The binder covers a largely helical surface of a DUF4156 domain-containing protein from unclassified Betaproteobacteria, where phenylalanines, prolines and aliphatic side chains lie among several arginines. It is an antibody Fv, with residues numbered sequentially along each chain. Every structure and binding outcome described here comes from computational prediction, not from measurement.

Target sequence: MYKVIPAVCLLLLSACAEPARTADSVRITFRSPGEFCEGTGRSIAIERYNMKSKGGALKEALERNNGVPVIDAITRAVYGSESKSETQAAAVGTKACLNYFRGR

Starting design: VH: EVQLVESGGGLVQPGGSLRLSCAASGFTISDSAMHWVRQAPGKGLEWVARIDTDEDDTRYADSVKGRFTISADTSKNTAYLQMNSLRAEDTAVYYCAREPQLDDDTDEYKSYWGQGTLVTVSS VL: DIQMTQSPSSLSASVGDRVTITCRASQDIGIYGLLGLAWYQQKPGKAPKLLIYWASLLASGVPSRFSGSGSGTDFTLTISSLQPEDFATYYCQQDLYYRWTFGQGTKVEIK

In silico complex, binder last:
Amino acid sequence: MYKVIPAVCLLLLSACAEPARTADSVRITFRSPGEFCEGTGRSIAIERYNMKSKGGALKEALERNNGVPVIDAITRAVYGSESKSETQAAAVGTKACLNYFRGR
Amino acid sequence: EVQLVESGGGLVQPGGSLRLSCAASGFTISDSAMHWVRQAPGKGLEWVARIDTDEDDTRYADSVKGRFTISADTSKNTAYLQMNSLRAEDTAVYYCAREPQLDDDTDEYKSYWGQGTLVTVSS
Amino acid sequence: DIQMTQSPSSLSASVGDRVTITCRASQDIGIYGLLGLAWYQQKPGKAPKLLIYWASLLASGVPSRFSGSGSGTDFTLTISSLQPEDFATYYCQQDLYYRWTFGQGTKVEIK
């Protein structure tokens, strides 16, 4: 049985060149677009799915994105999907995020 | 190999027009957003315009809005900048650039720019 | 629109020196702001070359003596040991709202 904990590896690997952060500061870094898409991008997809499930309009969801194109791509993919669960929406959104950075 | 080649620059009088071309090779321009960036002599970089042909989306800097039009002909793999009502302050080297993206095969984040074409607006 | 202000406008340094260039964004847009923060190098007569994206990630083929950091409104580019080929002008760039905004540039001269 295997277990890959991307979040733990991400945190450890993201901080490889830096000491442990103090309690008073937060420093967010990413080692790659893939790391972003599999972590933060995936979480955004779930949030937008929940907005859609509660009857939220796409326009309102896009306004929350502050004009960030990759977040718009995730949002449009989730709203345009037939996802029935957070897991399905996360997969849709993560794929859209990766495709955005690859020019697809 | 990805290459961008600008052409169409030259000397023009104030109020005149020019059309710049950016011929792309090594990739299909419908796969990436394309940009124009200019640099006046001895000055810094100034973004001018963006086109995304898949989204039918164009964006302009306020300094050129209403006077410049970005477009693309995907059958010729070429982006264009139509510049009308030219002013002396439009004098610059004009670069086209592909929006940076990951390379499919290497996962390397790459940016490509042309070598620029000079536009001189002078009487 | 977000404006980007660099300092210094120019500097002179010797080979081997540590050089730091700063860039300030006119507003803080949270963690998403760093997703669009880049640094470019431009040598005379050449097109700009991407060095750093997402504030801190090295672009393809960029030497490890270049590094970037920052968050919020304040960002830095550092050259840990300046080399003769690093004579150039450096620009920060914000890539948000489907448009690019460049800083005014910092000219680095090698003594």

At the start, light Trp54 and heavy Leu102 meet the target around Pro33 and Phe101, while light Tyr32, Leu96, Tyr97 and Tyr98 cover the stretch from Asn66 to Asp72. Each round is compared with the parent sequence, the best design up to that point.

## Round 1: light 34

What does lysine in place of light Leu34 do? It is predicted to strengthen binding and is kept. Leucine only grazes target Ile28, and lysine just reaches Arg27 and Ile28. The pose shifts, however: light Ile31 meets target Val26, and light Tyr32 trades target Ile71 for Phe36 and Thr40. The benefit may come from this resettling of the loop.

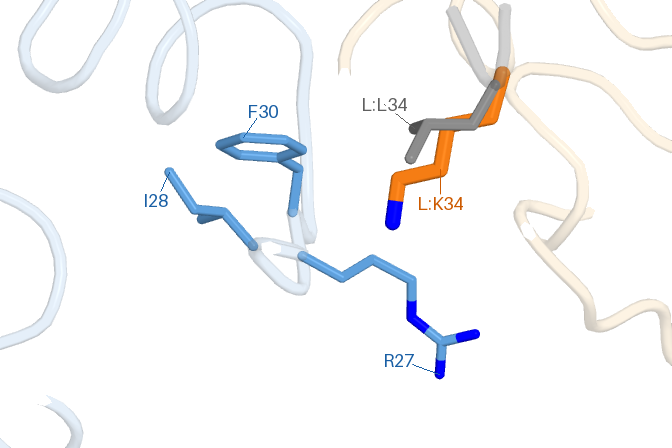
Lysine (orange) in place of light Leu34 (gray), with target Arg27, Ile28 and Phe30 in blue. Each close-up shows one of several predicted models, with close polar atoms joined by dashes; a bond that most other predictions lack is treated as absent in the text.

## Round 2: light 32

How does phenylalanine fare in place of light Tyr32? The mutation is predicted to weaken binding, so tyrosine stays. Both rings lie against target Phe36, Thr40, Ile44 and Val68, but light Tyr97 loses its hydrogen bonds to the backbone of target Asn66 and Gly67. Removing the hydroxyl may disturb the neighbouring loop indirectly.

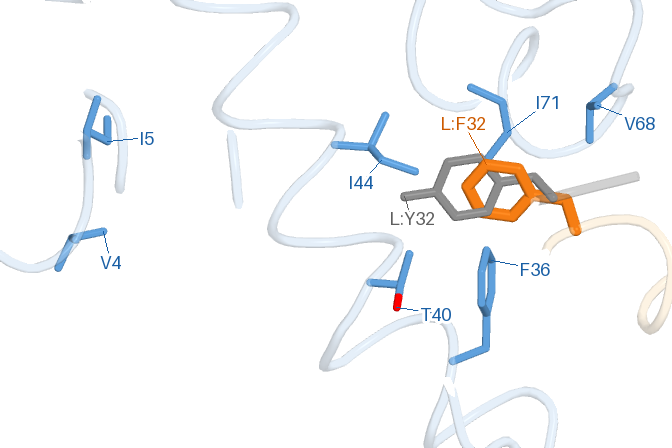
Phenylalanine in place of light Tyr32, with target Phe36, Thr40, Ile44 and Val68.

## Round 3: heavy 101

What follows from valine in place of heavy Gln101? Binding is predicted to strengthen, and valine joins the parent sequence. Either residue rests against target Arg102, while heavy Tyr109 gains contact with target Phe101. The branched, less flexible valine may steady the loop so that those rings meet.

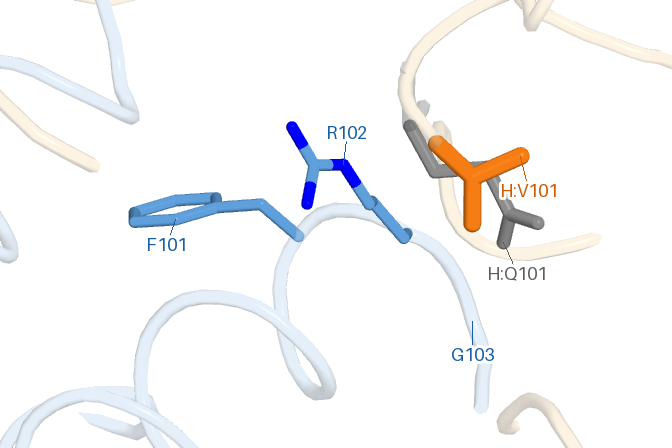
Valine in place of heavy Gln101, beside target Phe101, Arg102 and Gly103.

## Round 4: light 97

And tryptophan in place of light Tyr97? This is predicted to weaken binding and is dropped. Tryptophan preserves the packing against target Asn66 and Gly67 and the backbone hydrogen bond with Gly67. It loses the side-chain hydrogen bond to the Asn66 backbone, a plausible cost of giving up the hydroxyl. Light Asp95 also parts from target Pro69.

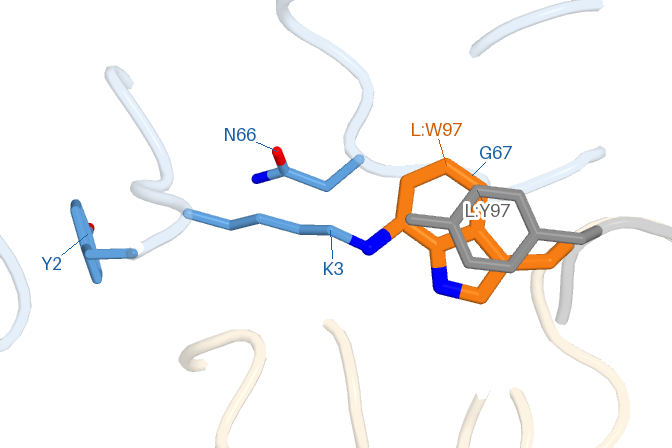
Tryptophan in place of light Tyr97, near target Asn66 and Gly67.

## Round 5: heavy 102

What happens with methionine in place of heavy Leu102? Predicted binding is about the same, and leucine remains. Methionine still touches target Pro33 and Arg102 and keeps the backbone hydrogen bond with Phe101, though it no longer packs against that residue. One hydrophobic side chain seems to stand in for the other.

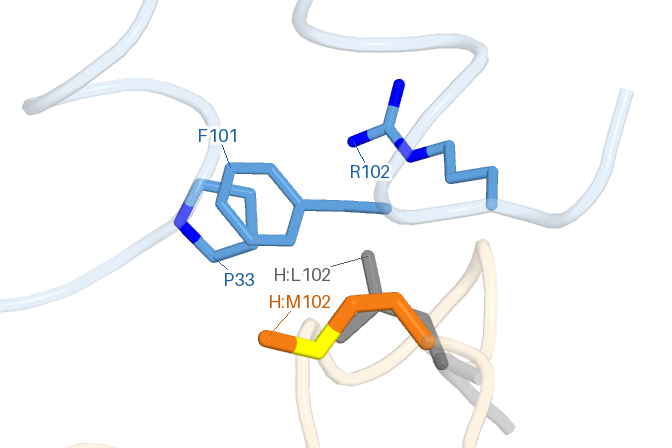
Methionine in place of heavy Leu102, with target Pro33, Phe101 and Arg102 and the old binder overlaid on the new pose.

## Round 6: light 30

How does the design respond to valine in place of light Gly30? The mutation is predicted to strengthen binding and is carried forward. Glycine has no lasting contact, whereas the valine backbone hydrogen-bonds to target Arg27.

The pose shifts too: light Asp28 forms a salt bridge with target Arg27, the light Tyr32 backbone bonds to target Thr40, and heavy Glu55 meets target Arg76. These gains apparently outweigh the contacts that light Leu35, Asp95 and Tyr97 lose with target Phe36, Pro69 and Asn66, respectively.

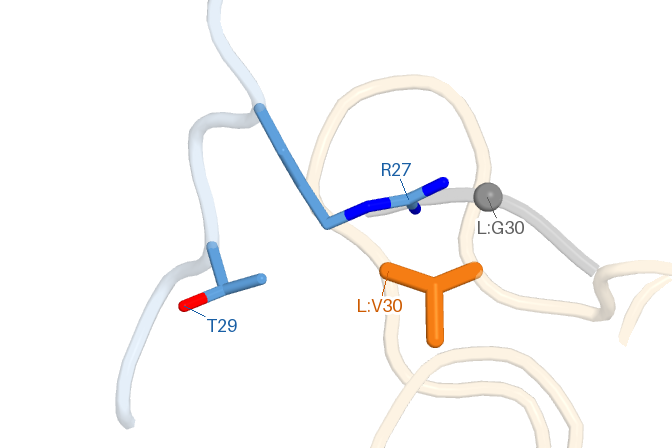
Valine in place of light Gly30, with target Arg27 and Thr29 and the old binder overlaid on the new pose.

## Round 7: light 31

What about proline in place of light Ile31? It is predicted to weaken binding greatly and is discarded. Isoleucine leans on target Asn66, but proline finds no steady partner. Light Leu57 gains target Arg31, yet the salt bridge to target Arg27 and backbone hydrogen bonds to Thr40 and Phe30 disappear. Proline's constrained backbone probably distorts the loop that makes them.

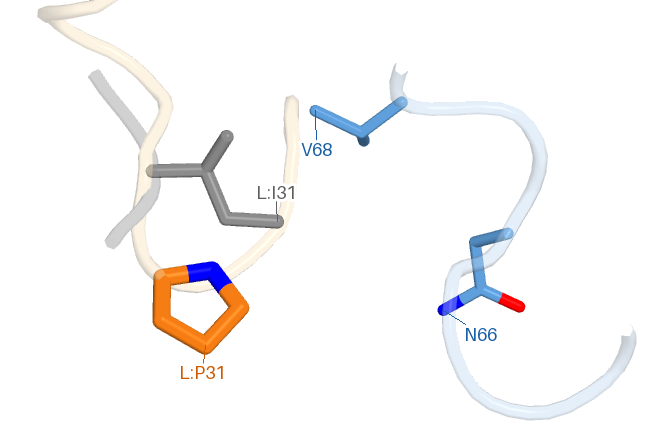
Proline in place of light Ile31, with target Asn66 and Val68.

## Round 8: heavy 102 and 109

What comes of phenylalanine in place of heavy Leu102 together with tryptophan in place of heavy Tyr109? The pair is predicted to strengthen binding, and both are kept. Phenylalanine packs only against target Pro33, giving up Phe101 and Arg102, but retains the backbone bond with Phe101. Tryptophan touches Phe101 as tyrosine does and adds Pro33.

Salt bridges to target Arg102 and Arg104 give way to packing contacts. Broader aromatic cover of Pro33 may explain the gain, but neither mutation can be credited alone.

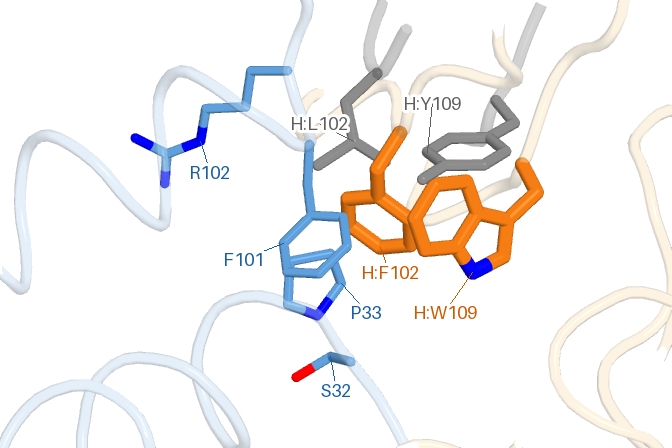
Phenylalanine and tryptophan in place of heavy Leu102 and Tyr109, with target Pro33, Phe101 and Arg102.

## Round 9: light 36

What is the effect of leucine in place of light Gly36? Binding is predicted to weaken sharply, so glycine stays. Neither residue holds a contact with the target, and light Tyr97 even gains one with target Asn66, so the contacts do not explain the result. The loop may need glycine's small size or flexibility.

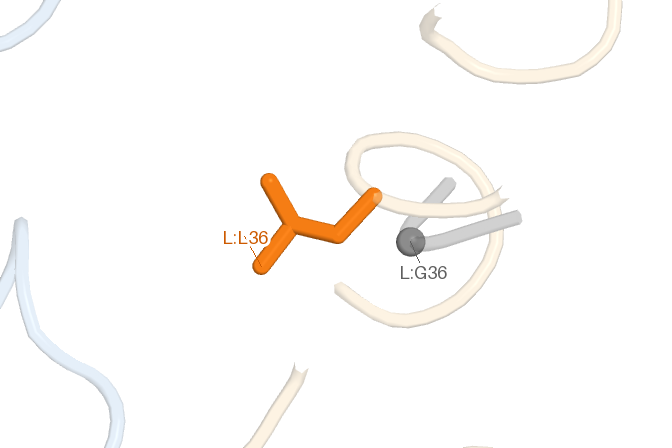
Leucine in place of light Gly36, with no target residue close enough to draw.

## Round 10: heavy 102

How does proline do in place of heavy Phe102? It is predicted to weaken binding severely and is set aside. Phenylalanine sits against target Pro33 and shares a backbone hydrogen bond with Phe101. The proline variant cannot be placed reliably, so its contacts are unknown, though a rigid residue with no amide hydrogen could disrupt that backbone pairing.

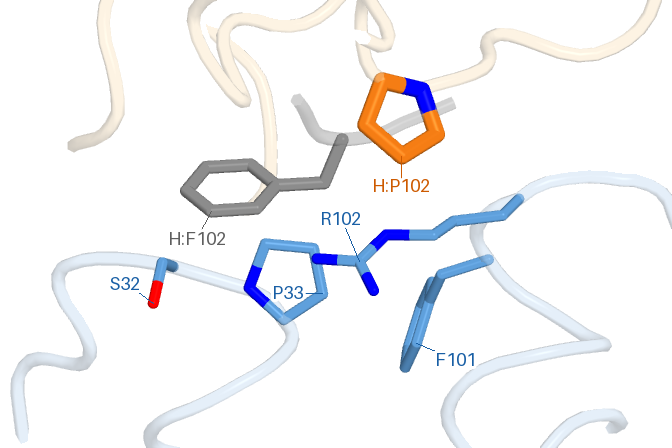
Proline in place of heavy Phe102, with target Pro33, Phe101 and Arg102.

## Round 11: heavy 99

Where does aspartate in place of heavy Glu99 lead? This mutation is predicted to strengthen binding and enters the parent sequence. Glutamate hydrogen-bonds to target Tyr100, which the shorter aspartate hardly reaches. The charge is unchanged and no new contact appears, leaving the gain unexplained.

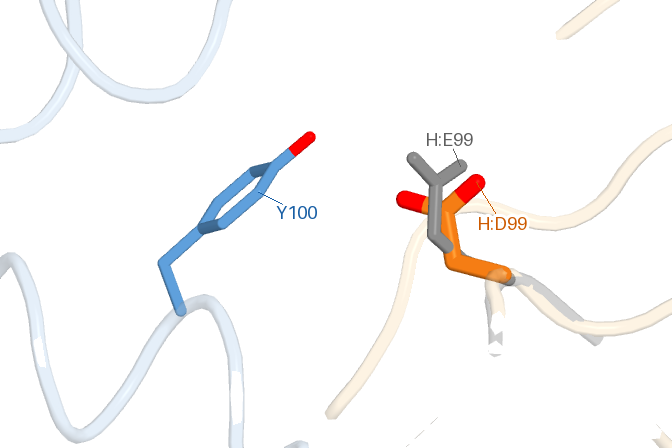
Aspartate in place of heavy Glu99, with target Tyr100.

## Round 12: light 57

What does aspartate do in place of light Leu57? It is predicted to weaken binding, and leucine is retained. Leucine lies along target Arg31, while aspartate only brushes it and forms no salt bridge. Nonpolar packing against this arginine seems more useful than a nearby opposite charge.

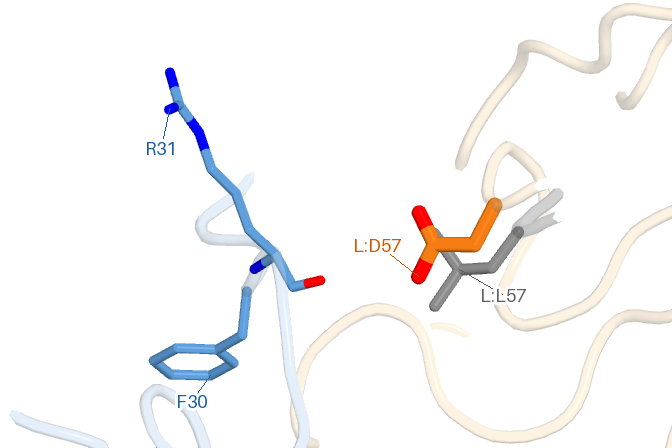
Aspartate in place of light Leu57, beside target Phe30 and Arg31.

## Round 13: light 97

And glutamate in place of light Tyr97? Binding is predicted to weaken, so the parent sequence stands. Tyrosine's packing against target Val68 is exchanged for a backbone hydrogen bond with Gly67. Light Tyr32 gains a bond to the target Arg64 backbone, but light Leu35 and Leu96 lose target Phe36 and Val68. The polar gains apparently fail to repay the hydrophobic losses.

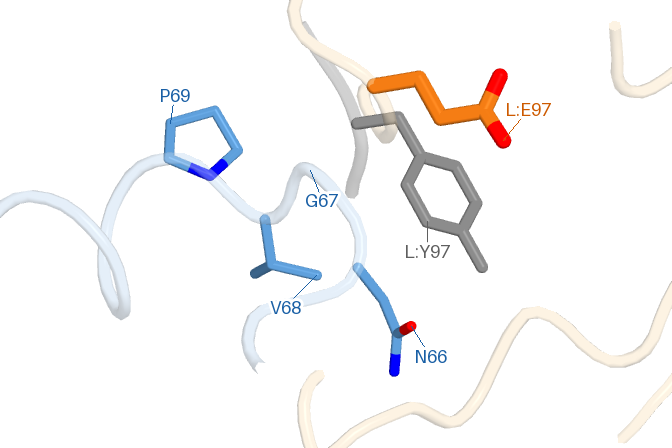
Glutamate in place of light Tyr97, with target Asn66, Gly67, Val68 and Pro69.

## Round 14: light 32

What changes with asparagine in place of light Tyr32? The mutation is predicted to weaken binding and is not kept. Tyrosine spans target Phe36, Ile44, Val68 and Ile71, whereas asparagine, in a shifted pose, merely skims Arg27 and Ile28. Light Ile31 moves against target Phe36, but a small polar residue seems a poor exchange for the ring.

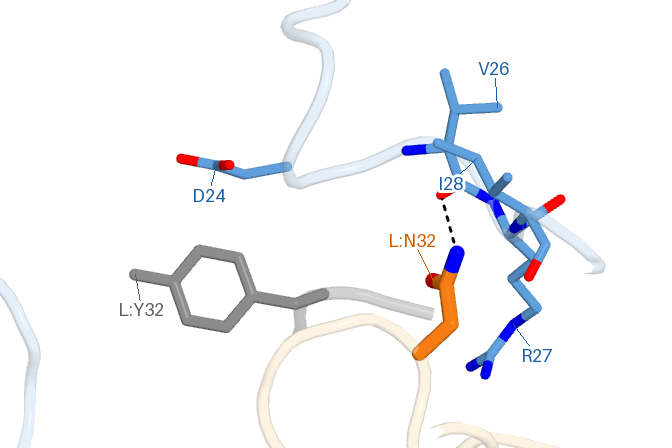
Asparagine in place of light Tyr32, with target Arg27 and Ile28 and the old binder overlaid on the new pose.

## Round 15: light 54

How does phenylalanine in place of light Trp54 compare? It is predicted to weaken binding by a wide margin, and tryptophan stays. Tryptophan reaches target Phe30, Ser32, Pro33, Phe36 and Phe101, of which phenylalanine retains only Phe30 and Phe101. The smaller ring probably cannot span this patch.

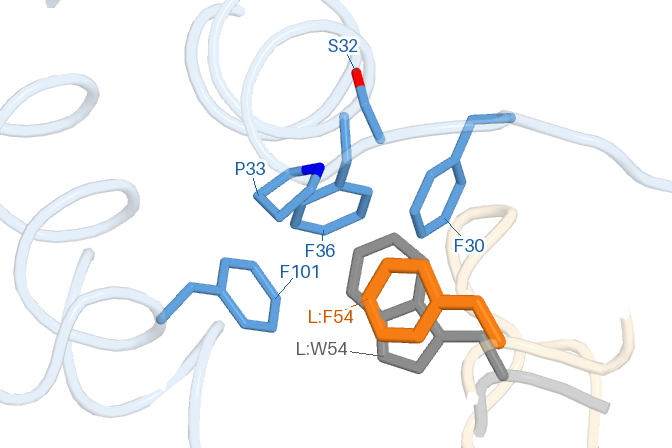
Phenylalanine in place of light Trp54, among target Phe30, Ser32, Pro33, Phe36 and Phe101.

## Round 16: light 96

What results from phenylalanine in place of light Leu96? Binding is predicted to weaken, so leucine remains. Leucine fits against target Val68, while phenylalanine makes only glancing contact with Val68 and Pro69. Shape appears to matter more here than hydrophobic bulk.

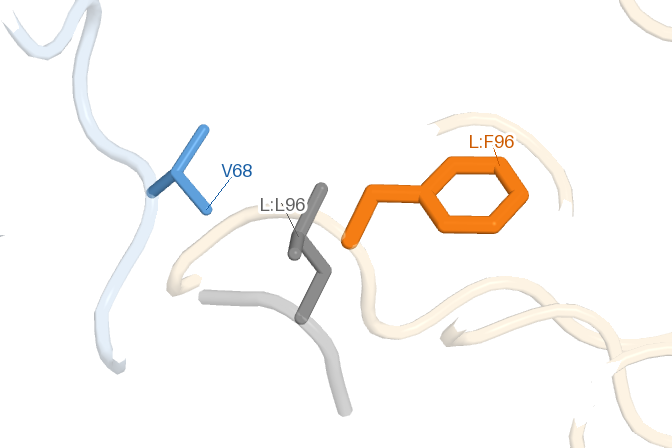
Phenylalanine in place of light Leu96, next to target Val68.

## The resulting design

Which design comes out best? It is the one from round 11, predicted to bind far more strongly than the start. It carries light Val30 and Lys34 with heavy Asp99, Val101, Phe102 and Trp109.

Final design: VH: EVQLVESGGGLVQPGGSLRLSCAASGFTISDSAMHWVRQAPGKGLEWVARIDTDEDDTRYADSVKGRFTISADTSKNTAYLQMNSLRAEDTAVYYCARDPVFDDDTDEWKSYWGQGTLVTVSS VL: DIQMTQSPSSLSASVGDRVTITCRASQDIVIYGKLGLAWYQQKPGKAPKLLIYWASLLASGVPSRFSGSGSGTDFTLTISSLQPEDFATYYCQQDLYYRWTFGQGTKVEIK

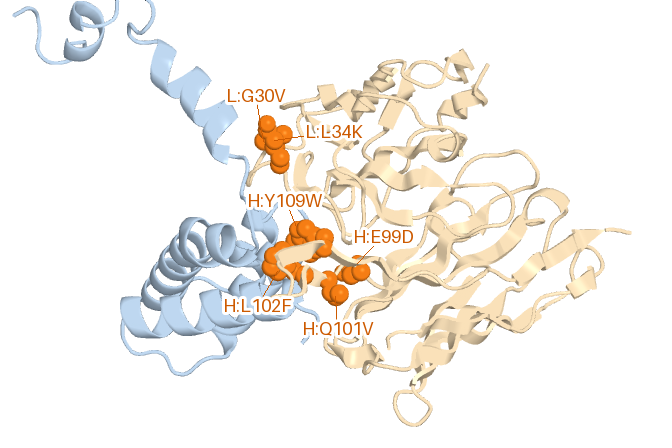
The whole final complex, with the target pale blue, the binder pale orange and side chains that differ from the start as orange spheres.

So what does this target want from a binder? The predictions favor large aromatic side chains over its hydrophobic surface: tryptophan at light 54 across target Phe30, Pro33, Phe36 and Phe101, tyrosine at light 32 against target Phe36, Ile44, Val68 and Ile71, and heavy Phe102 paired with Trp109 around target Pro33. They also favor light Leu96 and Tyr97 at target Val68, light Leu57 along target Arg31, and heavy Val101 against target Arg102.

Polar links accompany this packing in the model. Heavy Phe102 and light Lys34 pair with the target backbone at Phe101 and Ile28, light Tyr98 bonds to target Asp72, and heavy Glu55 and Asp104 form salt bridges with target Arg76 and Arg102. Light Val30 and Lys34 may help by adjusting the pose, while the preference for heavy Asp99 has no clear structural cause.

The predictions weigh most heavily against proline at light 31 or heavy 102, leucine at light 36, and a smaller ring at light 54. They also disfavor acidic residues at light 57 or 97, bulkier replacements at light 96 or 97, and the loss of either the ring or the hydroxyl at light 32.